# Side-chain requirements for a minibinder against a YCII-related protein

The target was a YCII-related domain-containing protein from Actinomycetota, possibly a single domain of a longer chain. Its binding site comprised one face of a helix and the loop that follows it.

Target sequence: MPTYLVTYHGNGAPPATPEAQQQAMEAFGAWVASVGDAMVDPGAPLAASKSVSSSGSSDGPTSGRIAGYTLLRAADLDAAVQLVNNHPFISRGGTLQVSEAISIGA

Starting sequence of the 79-residue minibinder: SDDEEDERIIEFYPKLLEYVLKYLFRGKLEPEELEKLIKYYKEKFRRKLEEGAKENPSDIRELAKKVFLELKKEIREEN

Predicted starting complex, target first:
């Protein structure tokens, strides 16, 4: 069963207060529970980025910032999308991108 | 540093496990029973993490993830 990289984008603004942080963590935990055995890695929020190319490195991403990641397993891309349709990050105004991690040799 | 990352992992996964338990047992257990179950699984996570970390201390994040997923599966299958 393929693994899918879920990347967090847009204005899912970080919770501003300890109470909002707890509510966000609670909602995330509920989502993690709801997806059952499809959870491969709850992931992590991502801090500041640098971009590295043949011309050196620079601060920030080359395109839109990735605020976090999660790994899921699902039968196909549509199934993976269904698992994230109710993700709390979306309710807070964020966007999730779902991409298959192609297995090259386990 | 590695010590700071370990502390974040040691705090993050037990808290996530707590919220998984609260969701799965909402309206199904009395508050005291749910708190006992949360305490039991948080302690079990810490023991398994400590035991595994002695054998492979440089991979603490992967071990914590594995233990979390193992316990999450155990919780669902027991209920």
């Amino acid at each position: 069963m393929p693994t899918y990289l879920v990347t967090y984008h847009g204005n899912g603004a970080p919770p501003a207060t300890p109470e909002a942080q707890q509510q966000a963590m609670e909602a995330f935990g509920a989502w993690v529970a709801s997806v059952g055995d499809a959870m491969v890695d709850p992931g992590a929020p991502l801090a500041a980025s640098k971009s590295v190319s043949s011309s050196g490195s620079s601060d920030g991403p080359t395109s839109g910032r990735i605020a976090g990641y999660t790994l899921l397993r699902a039968a196909d891309l549509d199934a993976a999308v269904q698992l994230v349709n109710n993700h709390p990050f979306i309710s807070r105004g964020g966007t999730l991108q779902v991409s298959e991690a192609i297995s090259i040799g386990a | 540093s590695d010590d700071e990352e370990d502390e974040r992992i040691i705090e993050f996964y037990p808290k996530l496990l707590e919220y998984v338990l609260k969701y799965l047992f909402r309206g199904k257990l009395e508050p005291e029973e749910l708190e006992k179950l949360i305490k039991y699984y948080k302690e079990k996570f810490r023991r398994k993490l400590e035991e595994g970390a002695k054998e492979n201390p440089s991979d603490i994040r992967e071990l914590a993830k594995k233990v979390f997923l193992e316990l999450k599966k155990e919780i669902r299958e027991e209920n």

All structures and effects described here came from computation, and none was measured experimentally.

In the starting model, binder helix 1 lay against the target helix, where F12, L16, Y19, V20, Y23 and L24 covered a strip from target Q22 to S34. Binder helix 3 presented K65, F68, L69, K72 and R76 to target V32 and the loop. Each candidate was made from the best design so far and compared with it. All changes were in the binder, and target residues are identified as such.

## Polar contacts with the target helix and loop

The first candidate, K15R/Y19F/V20I/K65G, caused a large fall in predicted affinity. Y19 had formed a hydrogen bond with target Q22, and K65 a salt bridge with target D41. Phenylalanine lacks the hydroxyl and glycine the charge, but no reliable bound arrangement emerged to show which change mattered.

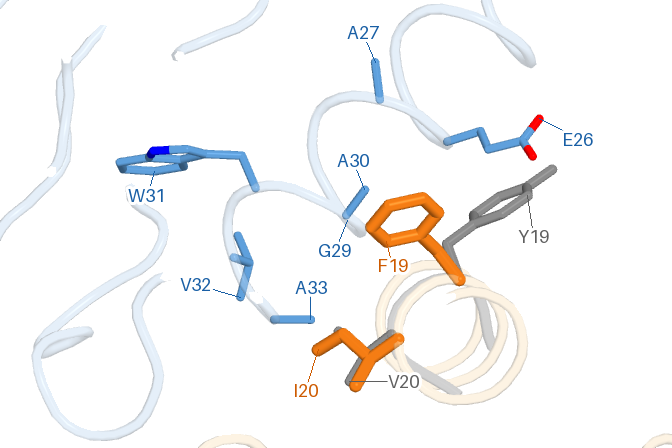
Y19F and V20I overlaid on the earlier pose near target E26, G29, A30 and A33, with old side chains in gray, new ones in orange and target residues in blue. Each close-up shows one of several predicted models, with close polar atoms joined by dashes; some don't hold up in repeat predictions, and the text doesn't count them.

With Y13V/K65F, predicted affinity fell sharply. Y13 had only grazed target D41 and P42, whereas replacing K65 exchanged the charged partner of target D41 for a nonpolar ring. The binder could not be placed with confidence.

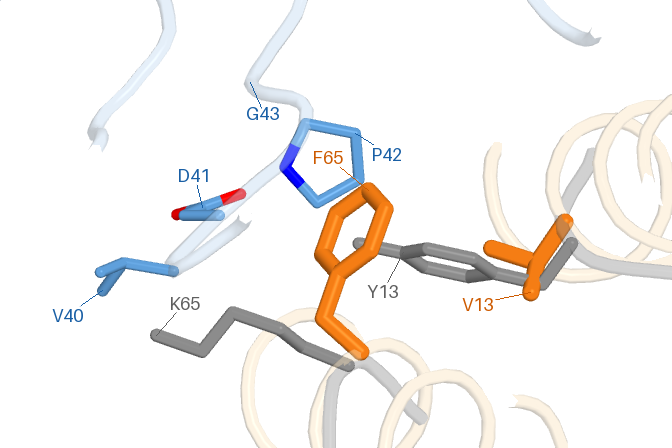
K65F and Y13V beside target V40, D41, P42 and G43.

Predicted affinity also fell steeply for Y19I/R76K. Isoleucine could not preserve the hydrogen bond to target Q22, and lysine, though still positive, offered a shorter reach toward target D37, the partner of R76. The new contacts remained uncertain.

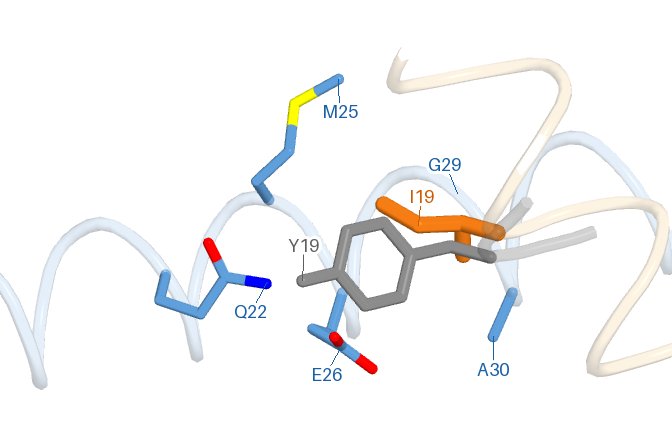
Y19I near target Q22, M25 and E26.

## The surface around target M25

For F12R/K15I/Y19G/L24F, predicted affinity rose. R12 kept the contact that F12 had made with target M25, while also resting against target P45 and hydrogen bonding to the backbone of target G43. I15 packed against target Q22 and M25, where lysine had scarcely reached the methionine, and F24 maintained the contact with target A33.

G19 gave up the hydrogen bond to target Q22 and only brushed the target helix. L16 exchanged target P42 for G29, L69 left target M39, and E18 came close to the similarly charged target E26. Removing the bulky tyrosine may have let the helices settle differently, although no single change could be credited. All four were carried forward.

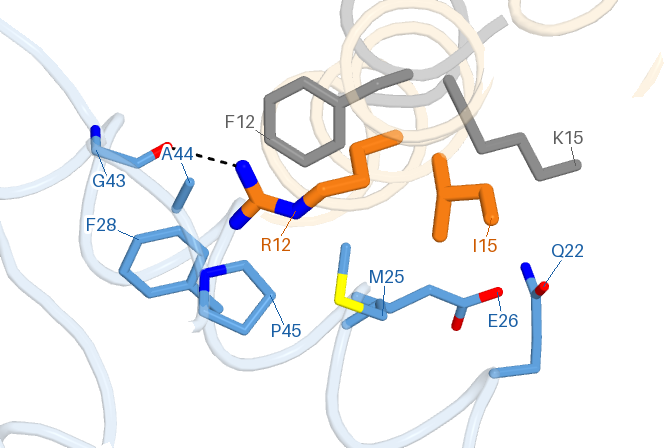
F12R and K15I with target Q22, M25, G43 and P45.

## The junction of target helix and loop

The candidate R12V/E18K/Y23M/K72Y showed a large fall in predicted affinity. It removed the side chains that had bonded to the target backbone at G43 and G36, together with the ring covering target A30, A33 and S34. Any attraction between K18 and target E26 could not be assessed, because the pose was unreliable.

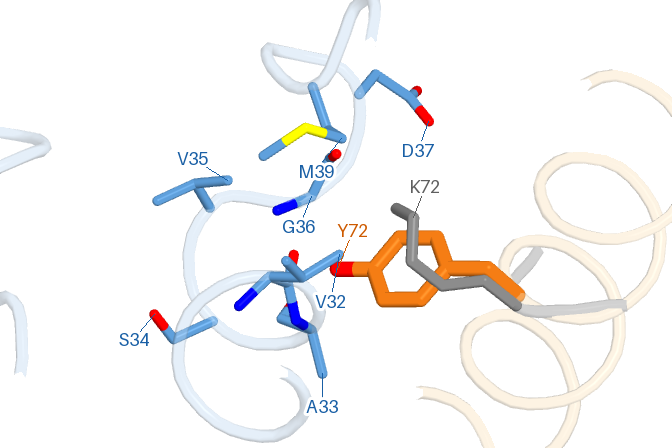
K72Y superimposed on the earlier pose near target V32, G36 and M39.

Y23V/K72L likewise made predicted affinity fall sharply. Valine is too short to span the patch that Y23 had covered, and a leucine side chain cannot donate a hydrogen bond to target G36. Either loss might explain why no dependable complex was modelled.

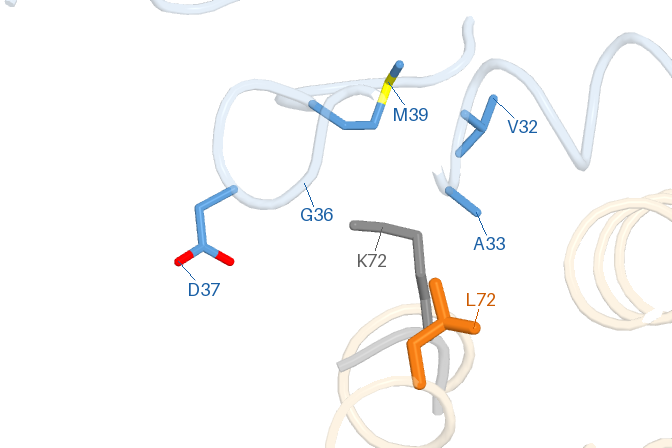
K72L on the earlier pose beside target V32, G36 and M39.

Predicted affinity fell far with R12F/L16S/F68M/K72L. F12 lay against target M25 and F28, and L72 against target V32, but both backbone hydrogen bonds were gone. S16 bonded to the backbone of target M25 in place of leucine's broader packing, and M68 lost the ring's hold on target V32 and P42. New contacts from V20 and L69 apparently did not compensate.

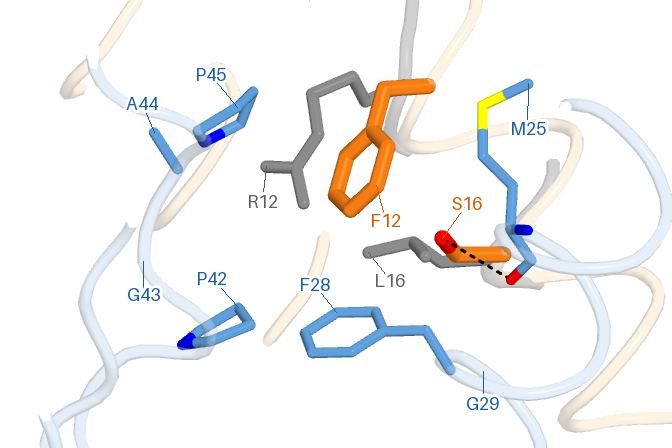
R12F and L16S among target M25, F28, G29 and G43.

After R12L/Y13E/Y23Q/K72R, predicted affinity fell heavily. Position 72 stayed positive, but leucine could not bond to target G43 as R12 had, and glutamine offered target A30 and A33 less nonpolar surface than Y23. The model was too uncertain to confirm either explanation.

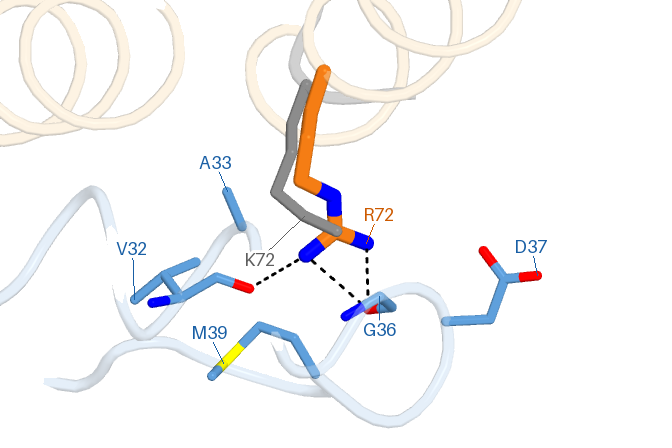
K72R near target V32, G36, D37 and M39.

R12I/Y23L/F24W/R76E produced another steep fall in predicted affinity. Besides removing R12, it reshaped both aromatic contacts with target A33 and turned the partner of target D37 into an acid. Repulsion there was plausible, though no trustworthy pose was obtained.

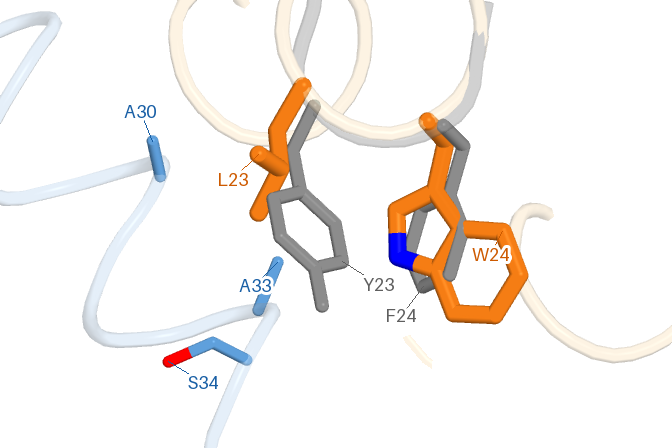
Y23L and F24W overlaid on the earlier pose at target A30, A33 and S34.

## The surfaces near target G29 and P42

With G19R/K65L, predicted affinity fell greatly. Arginine may have crowded target E26, G29 and A30, which glycine had lightly touched, while leucine could not pair with the charge of target D41. The binder's position was left unresolved.

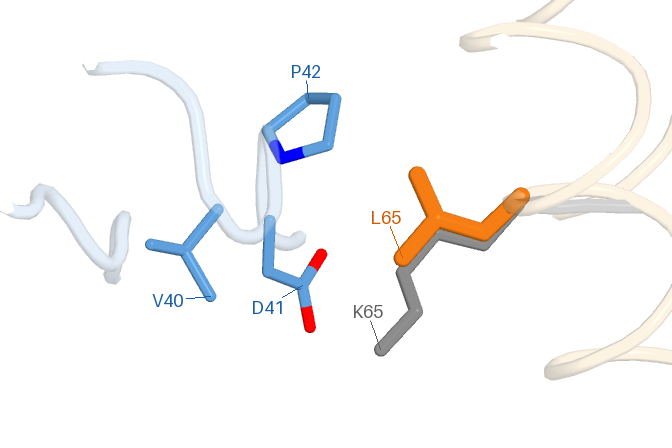
K65L on the earlier pose next to target V40, D41 and P42.

Y13N/L16V/E18Q/K65H brought a large fall in predicted affinity. Although Q18 replaced the like-charge encounter with a hydrogen bond to target E26, V16 no longer reached target G29, N13 made no lasting contact, and H65 met target P42 instead of D41. The unchanged R12 and K72 also lost their backbone hydrogen bonds, suggesting a disturbance across the interface.

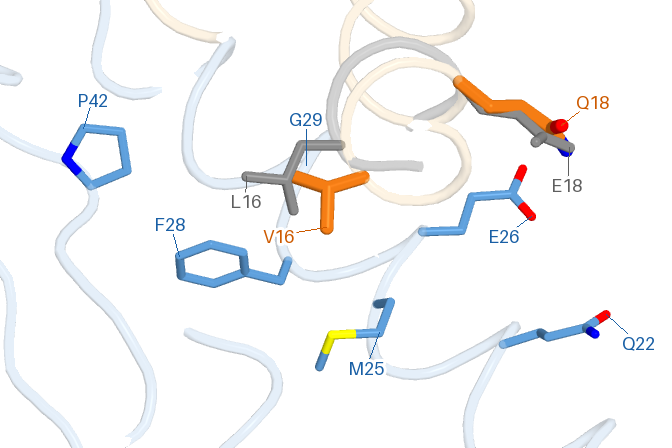
L16V and E18Q with target M25, E26, F28 and G29.

Predicted affinity fell sharply for R8H/Y13F/L16I/G19S. R8 and Y13 had made little or no contact, whereas L16 had nestled against target M25, F28 and G29. Different branching at position 16 or added bulk at 19 may have spoiled that fit, but the complex was too uncertain to tell.

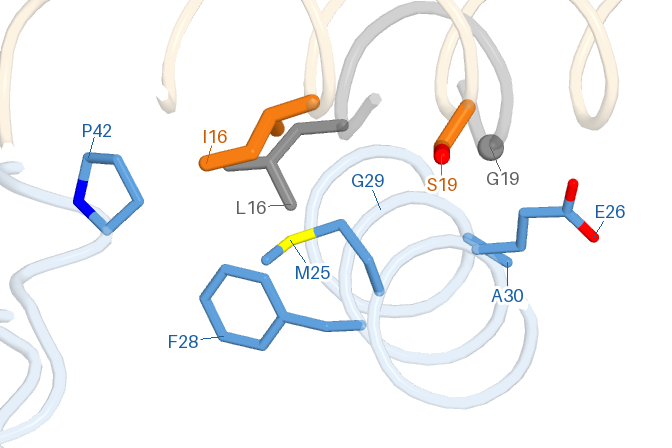
L16I and G19S facing target M25, F28, G29 and A30.

The pair Y13F/E18F also led to a large fall in predicted affinity. It removed a hydroxyl from a residue skimming target P42 and substituted a bulky ring for the acid beside target E26. Without a reliable pose, the cause remained unclear.

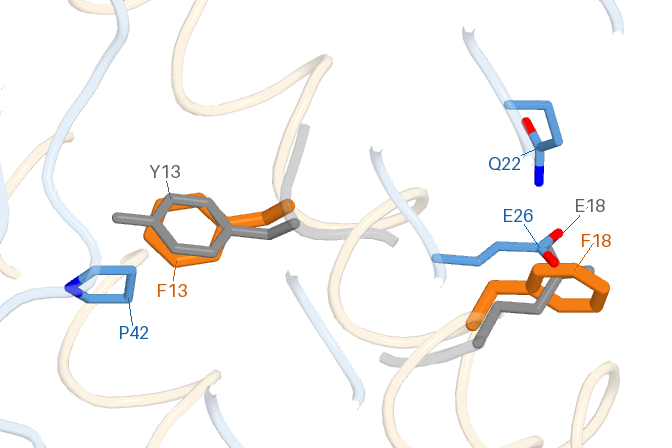
E18F and Y13F superimposed on the earlier pose with target Q22, E26 and P42.

## The rim and its neighbouring positions

For R12S/F24L, predicted affinity fell, though less severely. S12 still touched target M25 but reached neither G43 nor P45, and L24 only skimmed target A33. V20 and K65 gained contacts, yet the result suggested that the longer side chain was useful at one or both changed positions.

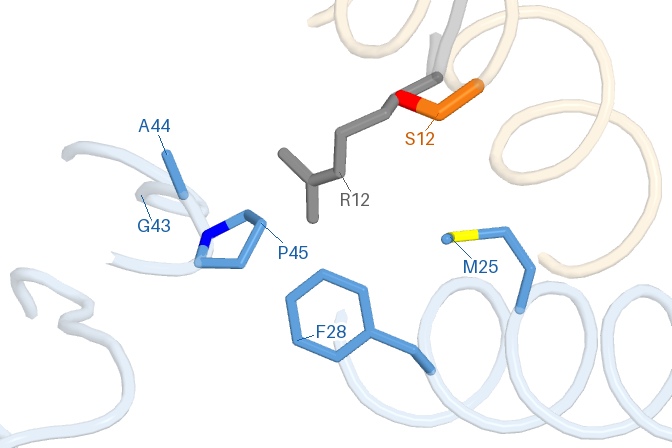
R12S beside target M25, G43 and P45.

With E18A/K66D, predicted affinity rose. A18 retained the packing against target E26 without glutamate's negative charge, so relief of repulsion was a plausible cause. Lysine, glutamine and phenylalanine had also removed that charge, but were larger and came with other interface changes. Position 66 had no stable target contact before or after, although an indirect effect could not be excluded, and its neighbour K65 lost the salt bridge to target D41. Both changes were carried forward.

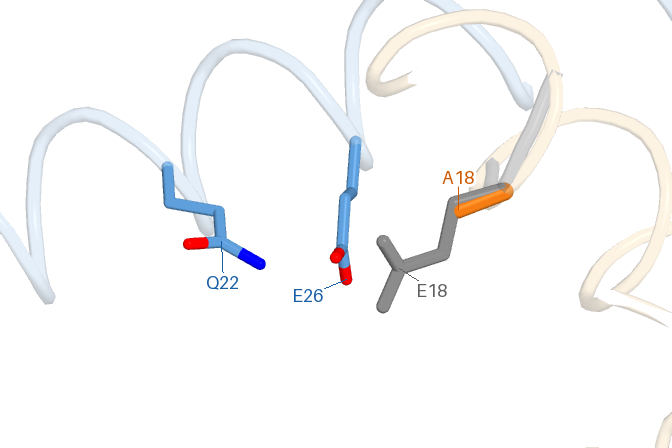
E18A opposite target Q22 and E26.

V20L/Y23L/K65Y/F68K made predicted affinity fall steeply. It altered two contacts with target A33, replaced the lysine against target D41, and introduced a charge where F68 had covered the nonpolar target V32 and P42. Burying that charge would probably be costly, though no credible pose was found.

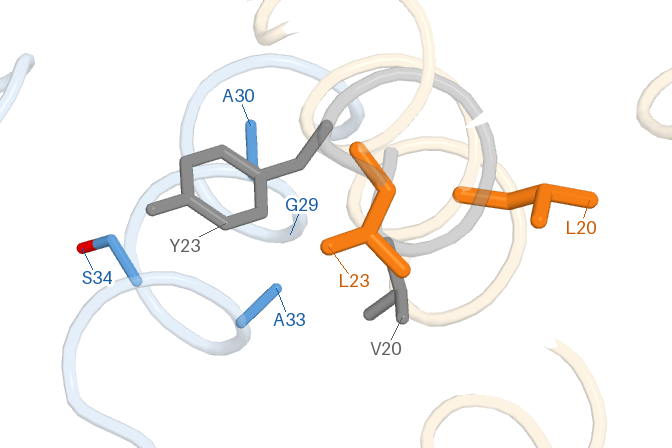
Y23L and V20L overlaid on the earlier pose near target G29, A30, A33 and S34.

For E30S/E70R, predicted affinity fell by a wide margin. Neither position, one in a binder loop and the other in helix 3, consistently touched the target before or after. K72 lost its packing against target M39, but the contacts did not explain so large an effect.

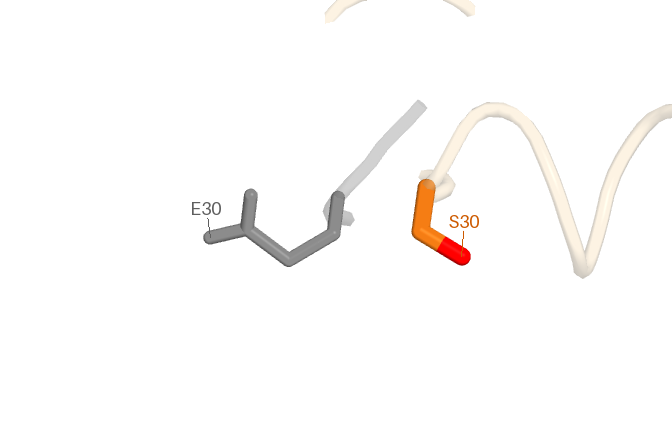
E30S with the old binder laid onto the new pose and no target residue close enough to be drawn.

## What the target surface favored

The best design overall carried F12R/K15I/E18A/Y19G/L24F/K66D. Its predicted affinity stood far above that of the starting design, and its interface was modelled with confidence.

Final sequence: SDDEEDERIIERYPILLAGVLKYFFRGKLEPEELEKLIKYYKEKFRRKLEEGAKENPSDIRELAKDVFLELKKEIREEN

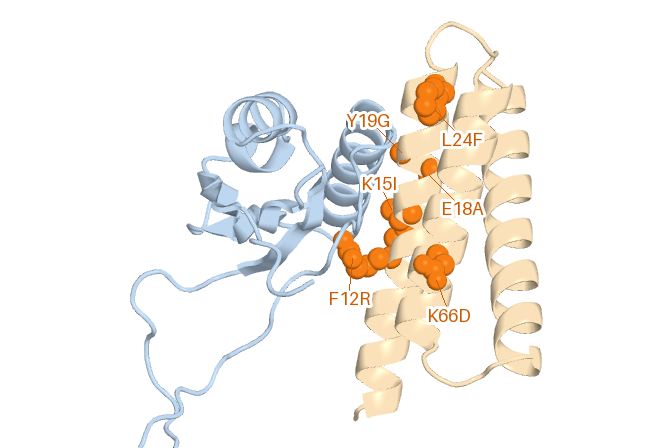
The whole final complex, with the target in pale blue, the binder in pale orange and side chains that differ from the start as orange spheres.

The predictions favored a largely nonpolar binder face along the target helix: I15 and L16 at target M25, V20 and the aromatic Y23 and F24 around target A33, and F68 across target V32 and P42. Small residues at binder positions 18 and 19 suited the region near target E26, which formed a salt bridge with binder K22. Along the target loop, the models favored long, positive side chains, with R12 and K72 bonding to the target backbone at G43 and G36, R76 pairing with target D37, and K65 resting against target D41.

The predictions disfavored candidates that replaced L16, Y23, F68 or these basic residues, or that added bulk back at position 19. They also suggested keeping acidic side chains away from target E26 and D37. Because every candidate combined changes, these preferences for individual positions remained inferences.